# A minibinder against a Chloroflexota MoaD/ThiS family protein

The binder covered a patch of β-strands and adjoining loops on a MoaD/ThiS family protein from Chloroflexota, together with the tail leading to its two terminal glycines. The surface was largely nonpolar, with a few charged residues along one side.

Target sequence: MASGVAASGDEVCVMLVKVELLGDLGKSTEGGDKKVDIEVDEGITVGEVLERLGVTREQTWNAAMNGNLAYSTDIVTKDATLIVFPPIAGG

Starting binder, 93 residues: PSRSERLEQAFDSASKLLDELAEDFDDAKDAVAAVKKFLKEPLSDDNFPGNKDEIEKKIKELLAEFPGVSESAKELLLVYVQVFVQNLVNLLQ

A model of the two together, with the target as the first chain:
């Protein structure tokens, strides 16, 4: 019998992520909202979520995911809450 | 700018963001005020950043005194302070 061939159609699980953008970061979203719920595919990174919300790659930010420090390359967990804030620096 | 001026500017920026966080969690206003008061005094200490770990431990102890504040709000405040302190360490290098 002919060997099976894997289908290329993957079904990706969508998850809801709650994002809060502090300071002037909320001005980057399309609605200017500082609290946004976004549906994303599993495997997305924190940086990718923020880019989809309009926070450009040239902006500098810090993030907490579920109350822990998170970096741009961290994978967003299911039902995550992201709090994003601008750099805290003099000048 | 002097070390004292750089620290004050960084604290002022952090204070604005802490106030914004407090608006999201009504029960957190007293906790945020306590954090701001605590951070101002140690950051004026000539031993900073040598007292960085002490600052972080004290913030954890301080937040434990506010049981009405949600755990996620307390964890966010702690993360915020950790980032603030690390940014100051980097700035003063």
């Amino acid at each position: 019998m002919a060997s099976g061939v894997a289908a290329s159609g993957d079904e990706v699980c969508v998850m809801l992520v709650k994002v809060e953008l502090l300071g002037d970061l909320g001005k980057s979203t399309e609605g200017g909202d500082k609290k946004v719920d976004i549906e994303v595919d599993e495997g997305i990174t924190v940086g990718e979520v923020l880019e989809r919300l309009g926070v450009t790659r040239e902006q500098t930010w810090n993030a907490a995911m579920n109350g822990n420090l998170a970096y741009s390359t961290d994978i967003v967990t299911k039902d995550a809450t992201l709090i994003v804030f601008p750099p805290i620096a003099g000048g | 700018p002097s070390r004292s001026e750089r620290l004050e500017q960084a604290f002022d920026s952090a204070s604005k963001l802490l106030d914004e966080l407090a608006e999201d969690f009504d029960d957190a206003k007293d906790a945020v005020a306590a954090v701001k008061k605590f951070l101002k005094e140690p950051l004026s200490d000539d031993n900073f950043p040598g007292n960085k770990d002490e600052i972080e431990k004290k913030i954890k102890e301080l937040l434990a005194e506010f049981p009405g504040v949600s755990e996620s709000a307390k964890e966010l405040l702690l993360v915020y302070v950790q980032v603030f302190v690390q940014n100051l360490v980097n700035l003063l290098q």

All structures and binding effects here were computed rather than measured, and could be mistaken.

The binder faced the target with helices 1 and 4. Each mutant was built on, and compared with, the best design up to that point, called the working design.

## A33G

Placed in the starting design, A33G left predicted binding about where it was. Binder position 33 lay in helix 2, and neither alanine nor glycine made lasting contact with the target. The swap was not kept.

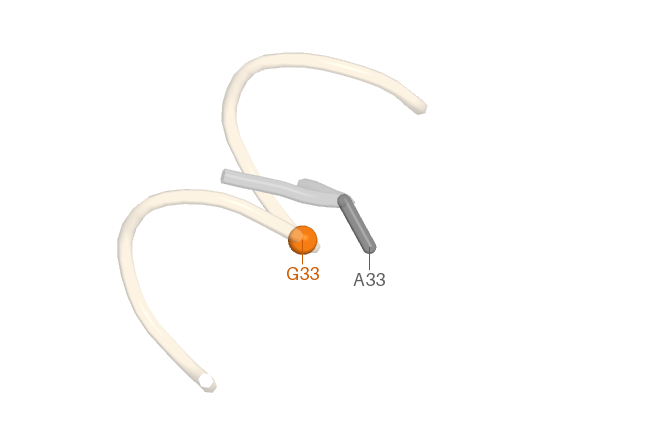
Binder swap A33G, with no target residue near enough to draw; close-ups show old side chains in gray, new ones in orange and target residues in blue. Throughout, dashed lines are the polar contacts of just the one model drawn; the description keeps to bonds found in a majority of the models.

## L17Y

The predicted consequence of L17Y for complex formation was a loss. Binder L17, in helix 1, had rested against target P86, but the tyrosine mutant could not be placed on the target reliably. A large ring with a polar tip may not have fitted there, and leucine stayed.

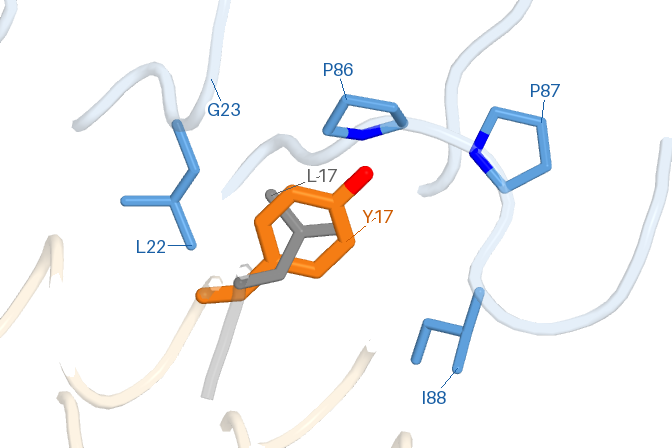
L17Y with target L22, G23, P86, P87 and I88.

## L17P and D24G

With L17P and D24G in place, the binder was predicted to bind more loosely. No dependable pose emerged to preserve the contact of binder L17 with target P86, or the salt bridge from binder D24 to target K34. Proline and glycine both tend to destabilize helices, so either could have disturbed helix 1. Both were dropped.

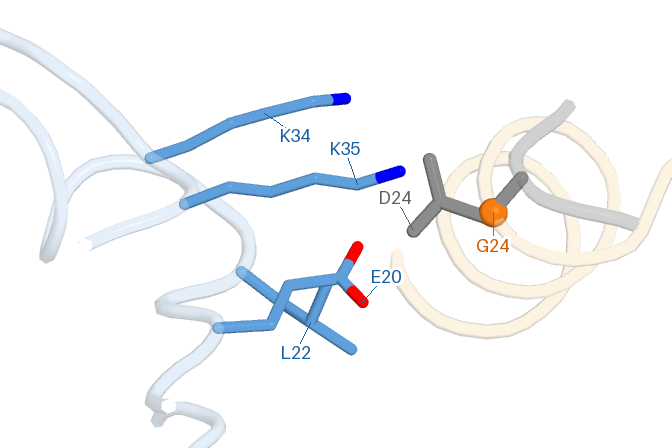
D24G, overlaid on the earlier design's pose, with target E20, L22, K34 and K35.

## E20Y

Modeling suggested that the binder lost affinity upon E20Y. Binder E20, in helix 1, had touched target L22, hydrogen-bonded to the backbone of G23 and formed a salt bridge with K34. Tyrosine removed the charge and added bulk, either of which might explain why the mutant's position became uncertain. It was discarded.

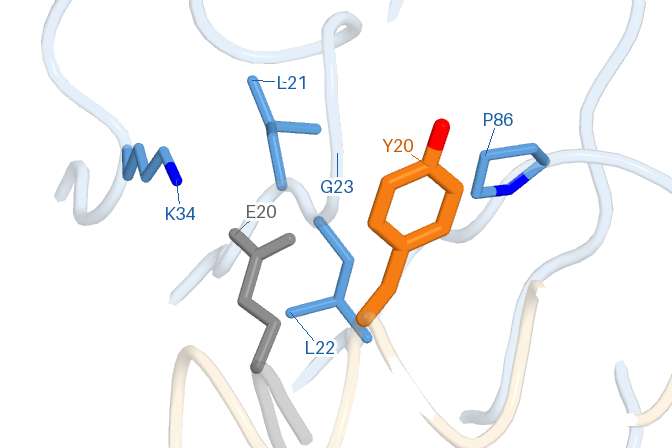
E20Y with target L21, L22, G23, K34 and P86.

## E20L and D24Q

For predicted binding, E20L with D24Q was detrimental. Both original binder residues had formed salt bridges with target K34, and neither replacement was charged. The mutant had no well-defined pose, so losing both partners of that lysine was only a possible cause. The starting design remained in place.

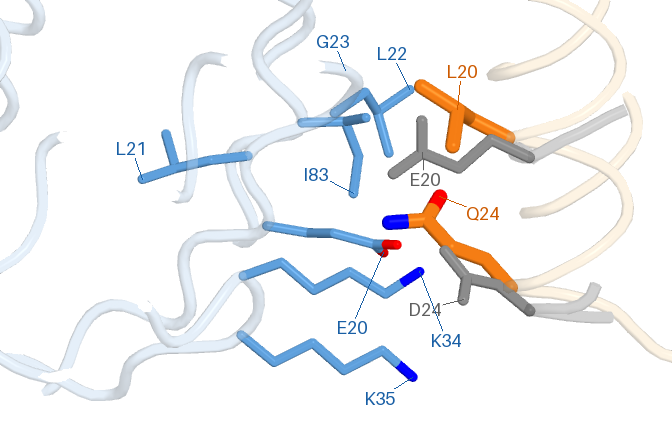
E20L and D24Q, overlaid on the earlier design's pose, with target E20, L22, G23, K34 and I83.

## Y80I

The Y80I mutant was predicted to bind far better. In helix 4, binder Y80 had lain against target F85 and I88, whereas isoleucine touched only F85. Other binder residues filled in: S13 and V83 reached target I88, and L17 reached F85. The smaller, wholly nonpolar side chain probably let both helices settle closer, outweighing the loss of the salt bridge from binder D24 to target K34. This became the working design.

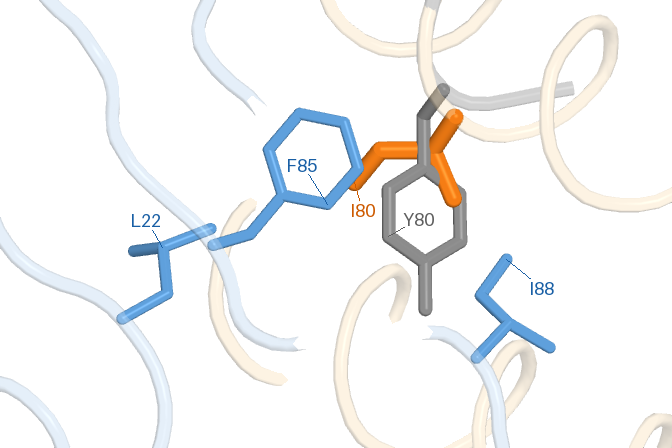
Y80I with target L22, F85 and I88.

## E75G

Introduced into the working design, E75G hardly shifted predicted binding. Binder E75, in helix 4, had only grazed target N66 and G67, and glycine still grazed G67, while binder V79 picked up target L69. The glutamate apparently contributed little in this pose, but with nothing gained overall it was retained.

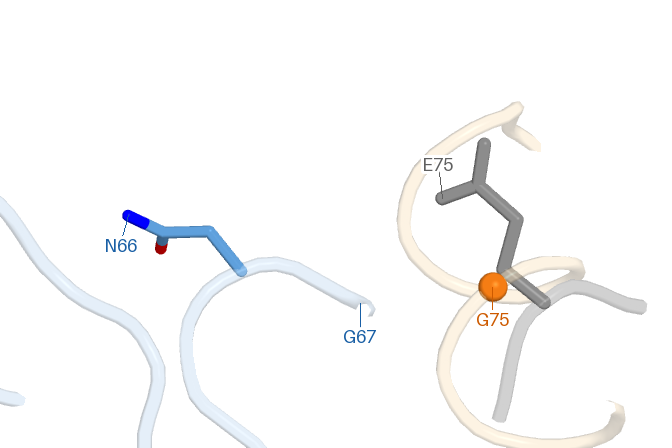
E75G with target N66 and G67.

## L17V

For complex formation, L17V brought a predicted gain. Valine kept leucine's contacts with target F85 and P86, and binder E75 and L76 now met target G67 and F85, respectively. Binder E20 came to rest against target G23, giving up its hydrogen bond there and its contacts with L22 and K34. A shorter nonpolar side chain seemed to allow a snugger fit, consistent with the earlier result for tyrosine. L17V joined Y80I in the working design.

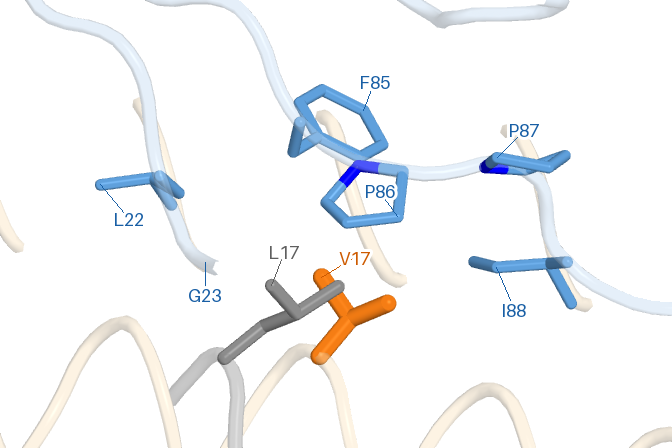
L17V with target L22, G23, F85, P86 and I88.

## E75A

Once it carried E75A, the binder was expected to hold the target more loosely. Alanine touched target G67 just as glutamate had, so the local contact did not explain the loss. Elsewhere, binder V17 left target P86, binder L76 left F85, and binder E20 reverted to its earlier contacts. The swap appeared to undo much of the seating gained with L17V, and it was set aside.

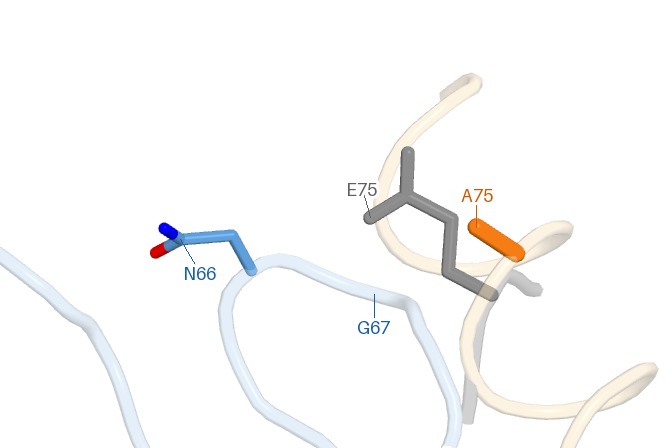
E75A with target N66 and G67.

## L21F

According to the modeling, L21F cost the binder affinity. Both leucine and phenylalanine at this helix 1 position only brushed target L22, so the ring added no useful packing. Binder D24 came into contact with the like-charged target E20, which may have been unfavorable, though the contacts gave no firm explanation. Leucine stayed.

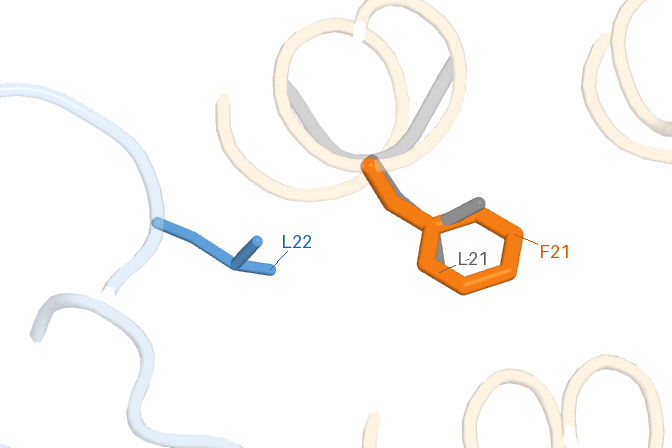
L21F with target L22.

## E20L and N87I

E20L with N87I was roughly neutral for predicted binding. Binder L20 kept the contact with target G23 and added L22 and P86. In helix 4, I87 lay against target I88, G90 and G91 but lacked asparagine's hydrogen bonds to the backbone of I88 and A89. Binder Q9 and S13 also reached target A89.

Extra packing may have offset the lost hydrogen bonds. The pair was not kept, but it showed that leucine could be accommodated at binder position 20, at least in this background.

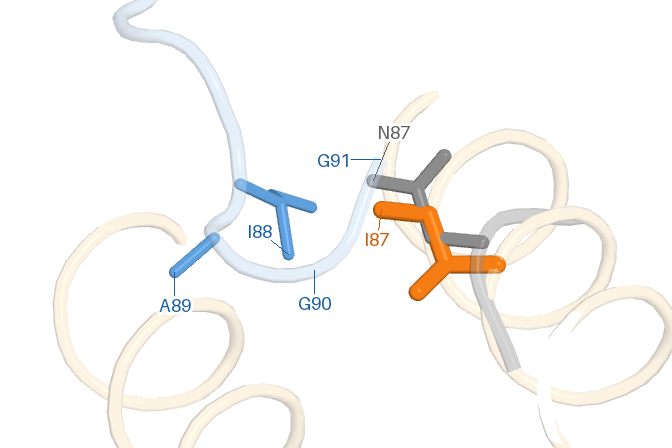
N87I with target I88, A89, G90 and G91.

## I80T

The I80T mutant came out far worse in predicted binding. Binder I80 had leaned on target F85, whereas threonine lost that contact and merely skimmed I88. Binder V17 also lost target P86, and binder L76 lost F85, although helix 1 made small gains at target L22 and G23. Threonine is branched like isoleucine but smaller and polar, so position 80 seemed to need enough nonpolar surface to cover F85 without tyrosine's bulk. Isoleucine stayed.

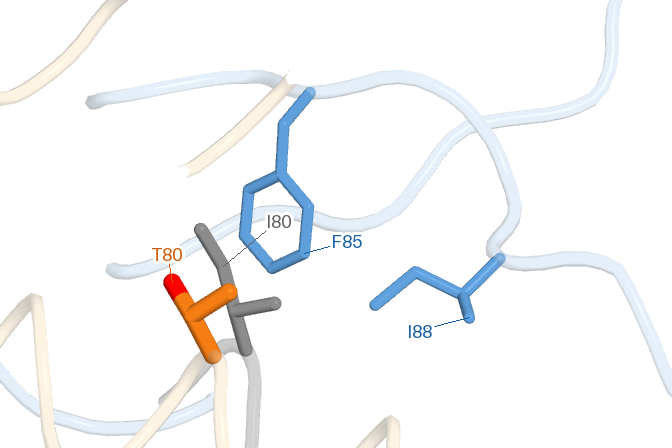
I80T with target F85 and I88.

## A10L and D24E

Added to the working design, A10L and D24E shifted predicted binding favorably. In helix 1, binder A10 had scarcely reached target I88 and A89, while leucine packed against both and against G90. Binder Q9 and S13 gained hydrogen bonds to the backbone of target G91 and P87, respectively, as binder N87 let go of A89, G90 and G91.

By this stage binder D24 again had its salt bridge to target K34. The longer E24 preserved it and added packing against target L22 and E20, despite sharing the latter's charge. Either swap could have helped by reaching farther, and both entered the working design.

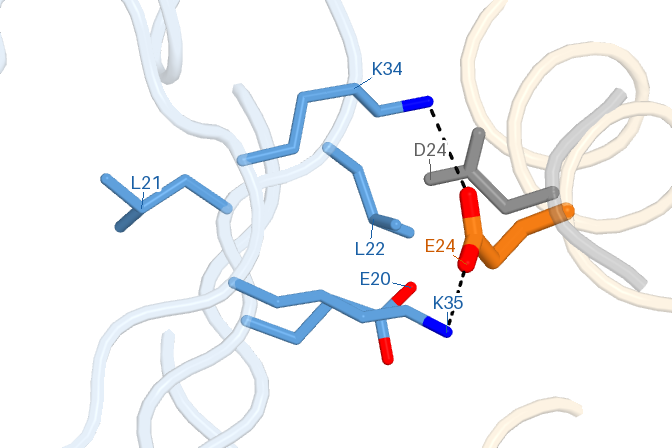
D24E with target E20, L21, L22, K34 and K35.

## V17D and E24S

The computed consequence of V17D with E24S was a large loss, and no reliable pose remained. Binder V17 had sat against target F85, P86 and I88, a nonpolar patch where burying aspartate would probably be costly. Serine also removed the charge with which binder E24 had paired with target K34. The two effects could not be separated, and neither swap was kept.

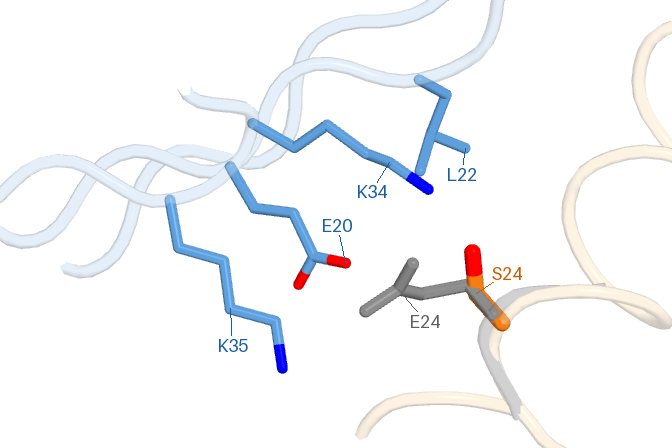
E24S, overlaid on the earlier design's pose, with target E20, L22, K34 and K35.

## E20A and N87H

Carrying E20A and N87H, the binder was predicted to bind much more loosely. Binder E20 had rested on target G23 and P86, but alanine made only glancing contact with L22 and G23. Histidine preserved asparagine's hydrogen bond to the backbone of target I88. The visible damage was thus at binder position 20, though this mutant alone could not assign the cause. It was dropped.

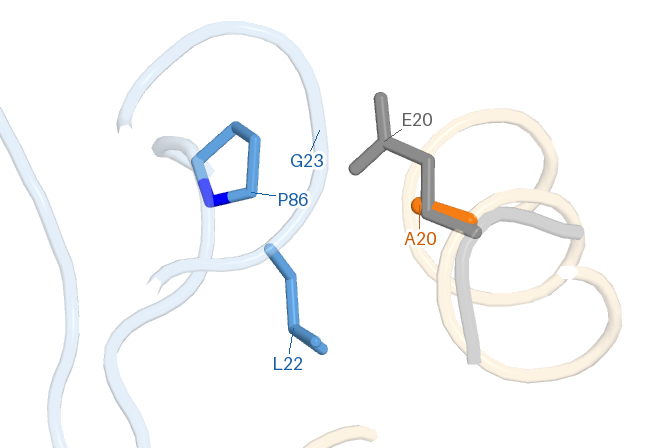
E20A with target L22, G23 and P86.

## S13A and N87L

Modeling pointed to a large drop in affinity upon S13A and N87L. Binder S13 had hydrogen-bonded to the backbone of target P87 and A89, and binder N87 to that of I88. Both replacements still touched the tail, but their side chains could form no such bonds. Binder Q9 also lost target G90 and G91, and binder L10 lost I88. Removing polar anchors from both helices at once probably loosened the tail, and the pair was not kept.

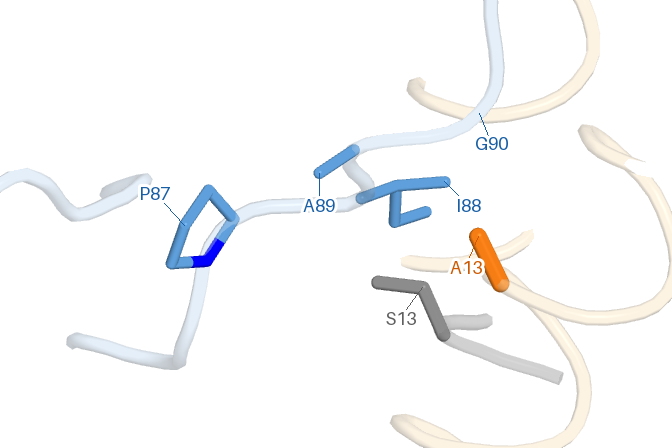
S13A with target P87, I88, A89 and G90.

## S72K

S72K was about neutral for modeled binding. Binder S72, in helix 4, had no persistent contact, whereas lysine formed a salt bridge with target E20 and touched I83. Meanwhile binder E20 lost target P86. That trade, or the modest value of a salt bridge at the rim of an interface, may explain the lack of gain. Serine stayed.

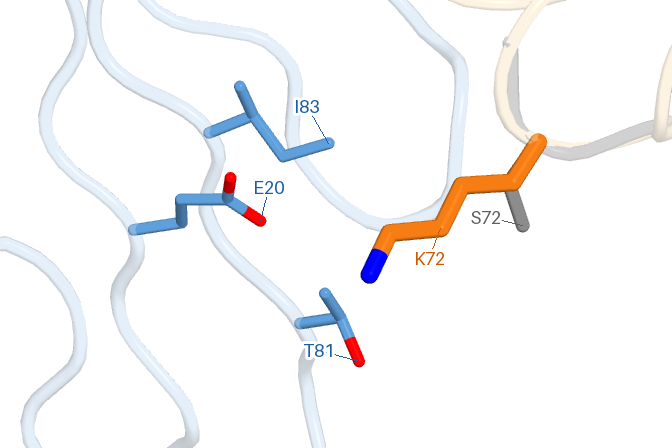
S72K with target E20, T81 and I83.

## A14S and V79I

The mutant with A14S and V79I was predicted to bind far worse. In helix 1, binder A14 had packed against target I88, which the more polar serine hardly touched. In helix 4, the larger I79 kept valine's contacts with target A64, N68 and F85 but exchanged L69 for G67.

Along the tail, binder Q9 and S13 lost their hydrogen bonds to target G91 and P87, and binder L10 lost A89. Either swap may have unsettled a close fit, and both were discarded.

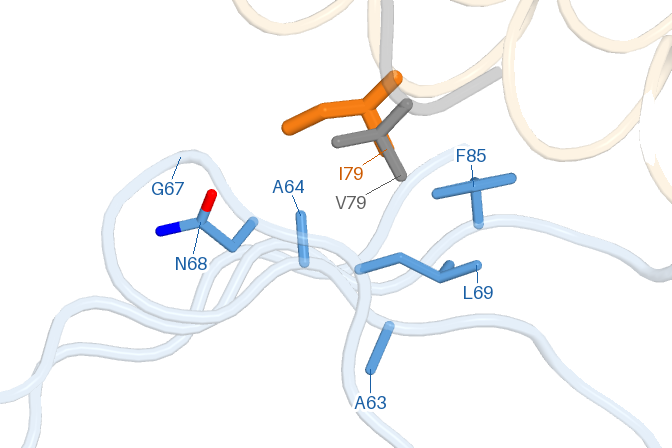
V79I with target A64, G67, N68, L69 and F85.

## E20D and N87H

Placed in the working design, E20D and N87H left predicted binding much as it was. Binder D20 held on to target G23 but not P86, and H87 kept the hydrogen bond to target I88.

This mutant differed from the E20A and N87H mutant only at binder position 20, which implicated alanine in that earlier loss. Since leucine had also been tolerated alongside N87I, reaching target G23 may have mattered more than charge. The working design was unchanged.

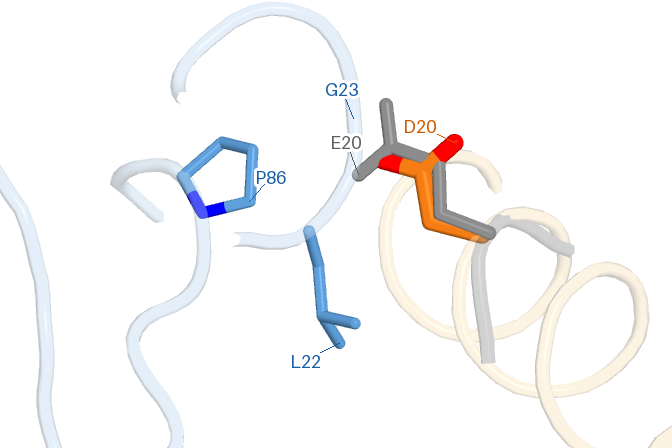
E20D with target L22, G23 and P86.

## The final design and what the target favored

The best design overall carried A10L, L17V, D24E and Y80I. It was predicted to bind far better than the starting design, with a confidently modeled interface.

Final binder sequence: PSRSERLEQLFDSASKVLDELAEEFDDAKDAVAAVKKFLKEPLSDDNFPGNKDEIEKKIKELLAEFPGVSESAKELLLVIVQVFVQNLVNLLQ

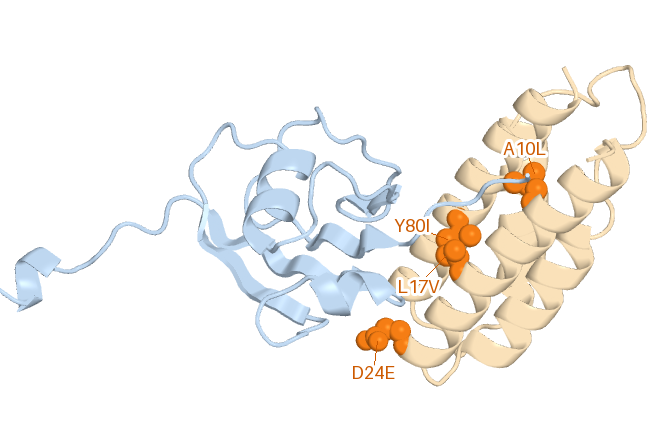
The final complex, with the target in pale blue, the binder in pale orange and the side chains that differ from the start as orange spheres.

The predictions favored compact nonpolar side chains over target F85, P86 and I88. Isoleucine at binder position 80 and valine at 17 had the clearest support, with binder A14, L76, V79, V83 and F84 completing the packing. Tyrosine did worse at both 17 and 80, as did threonine at 80 and the pairs that put proline or aspartate at 17.

Along the target's tail, the models favored hydrogen bonds to the backbone from binder Q9, S13 and N87, with L10 packing alongside. Position 87 accepted histidine or isoleucine in paired swaps, but making both 13 and 87 nonpolar was costly.

Near target L22, G23 and K34, the predictions favored a medium-sized side chain at binder position 20, rather than alanine or tyrosine, and an acidic one at 24, although position 24 was never changed alone. Extra bulk at binder position 21 and alanine at 75 were predicted losses, and an added salt bridge from position 72 brought no predicted gain.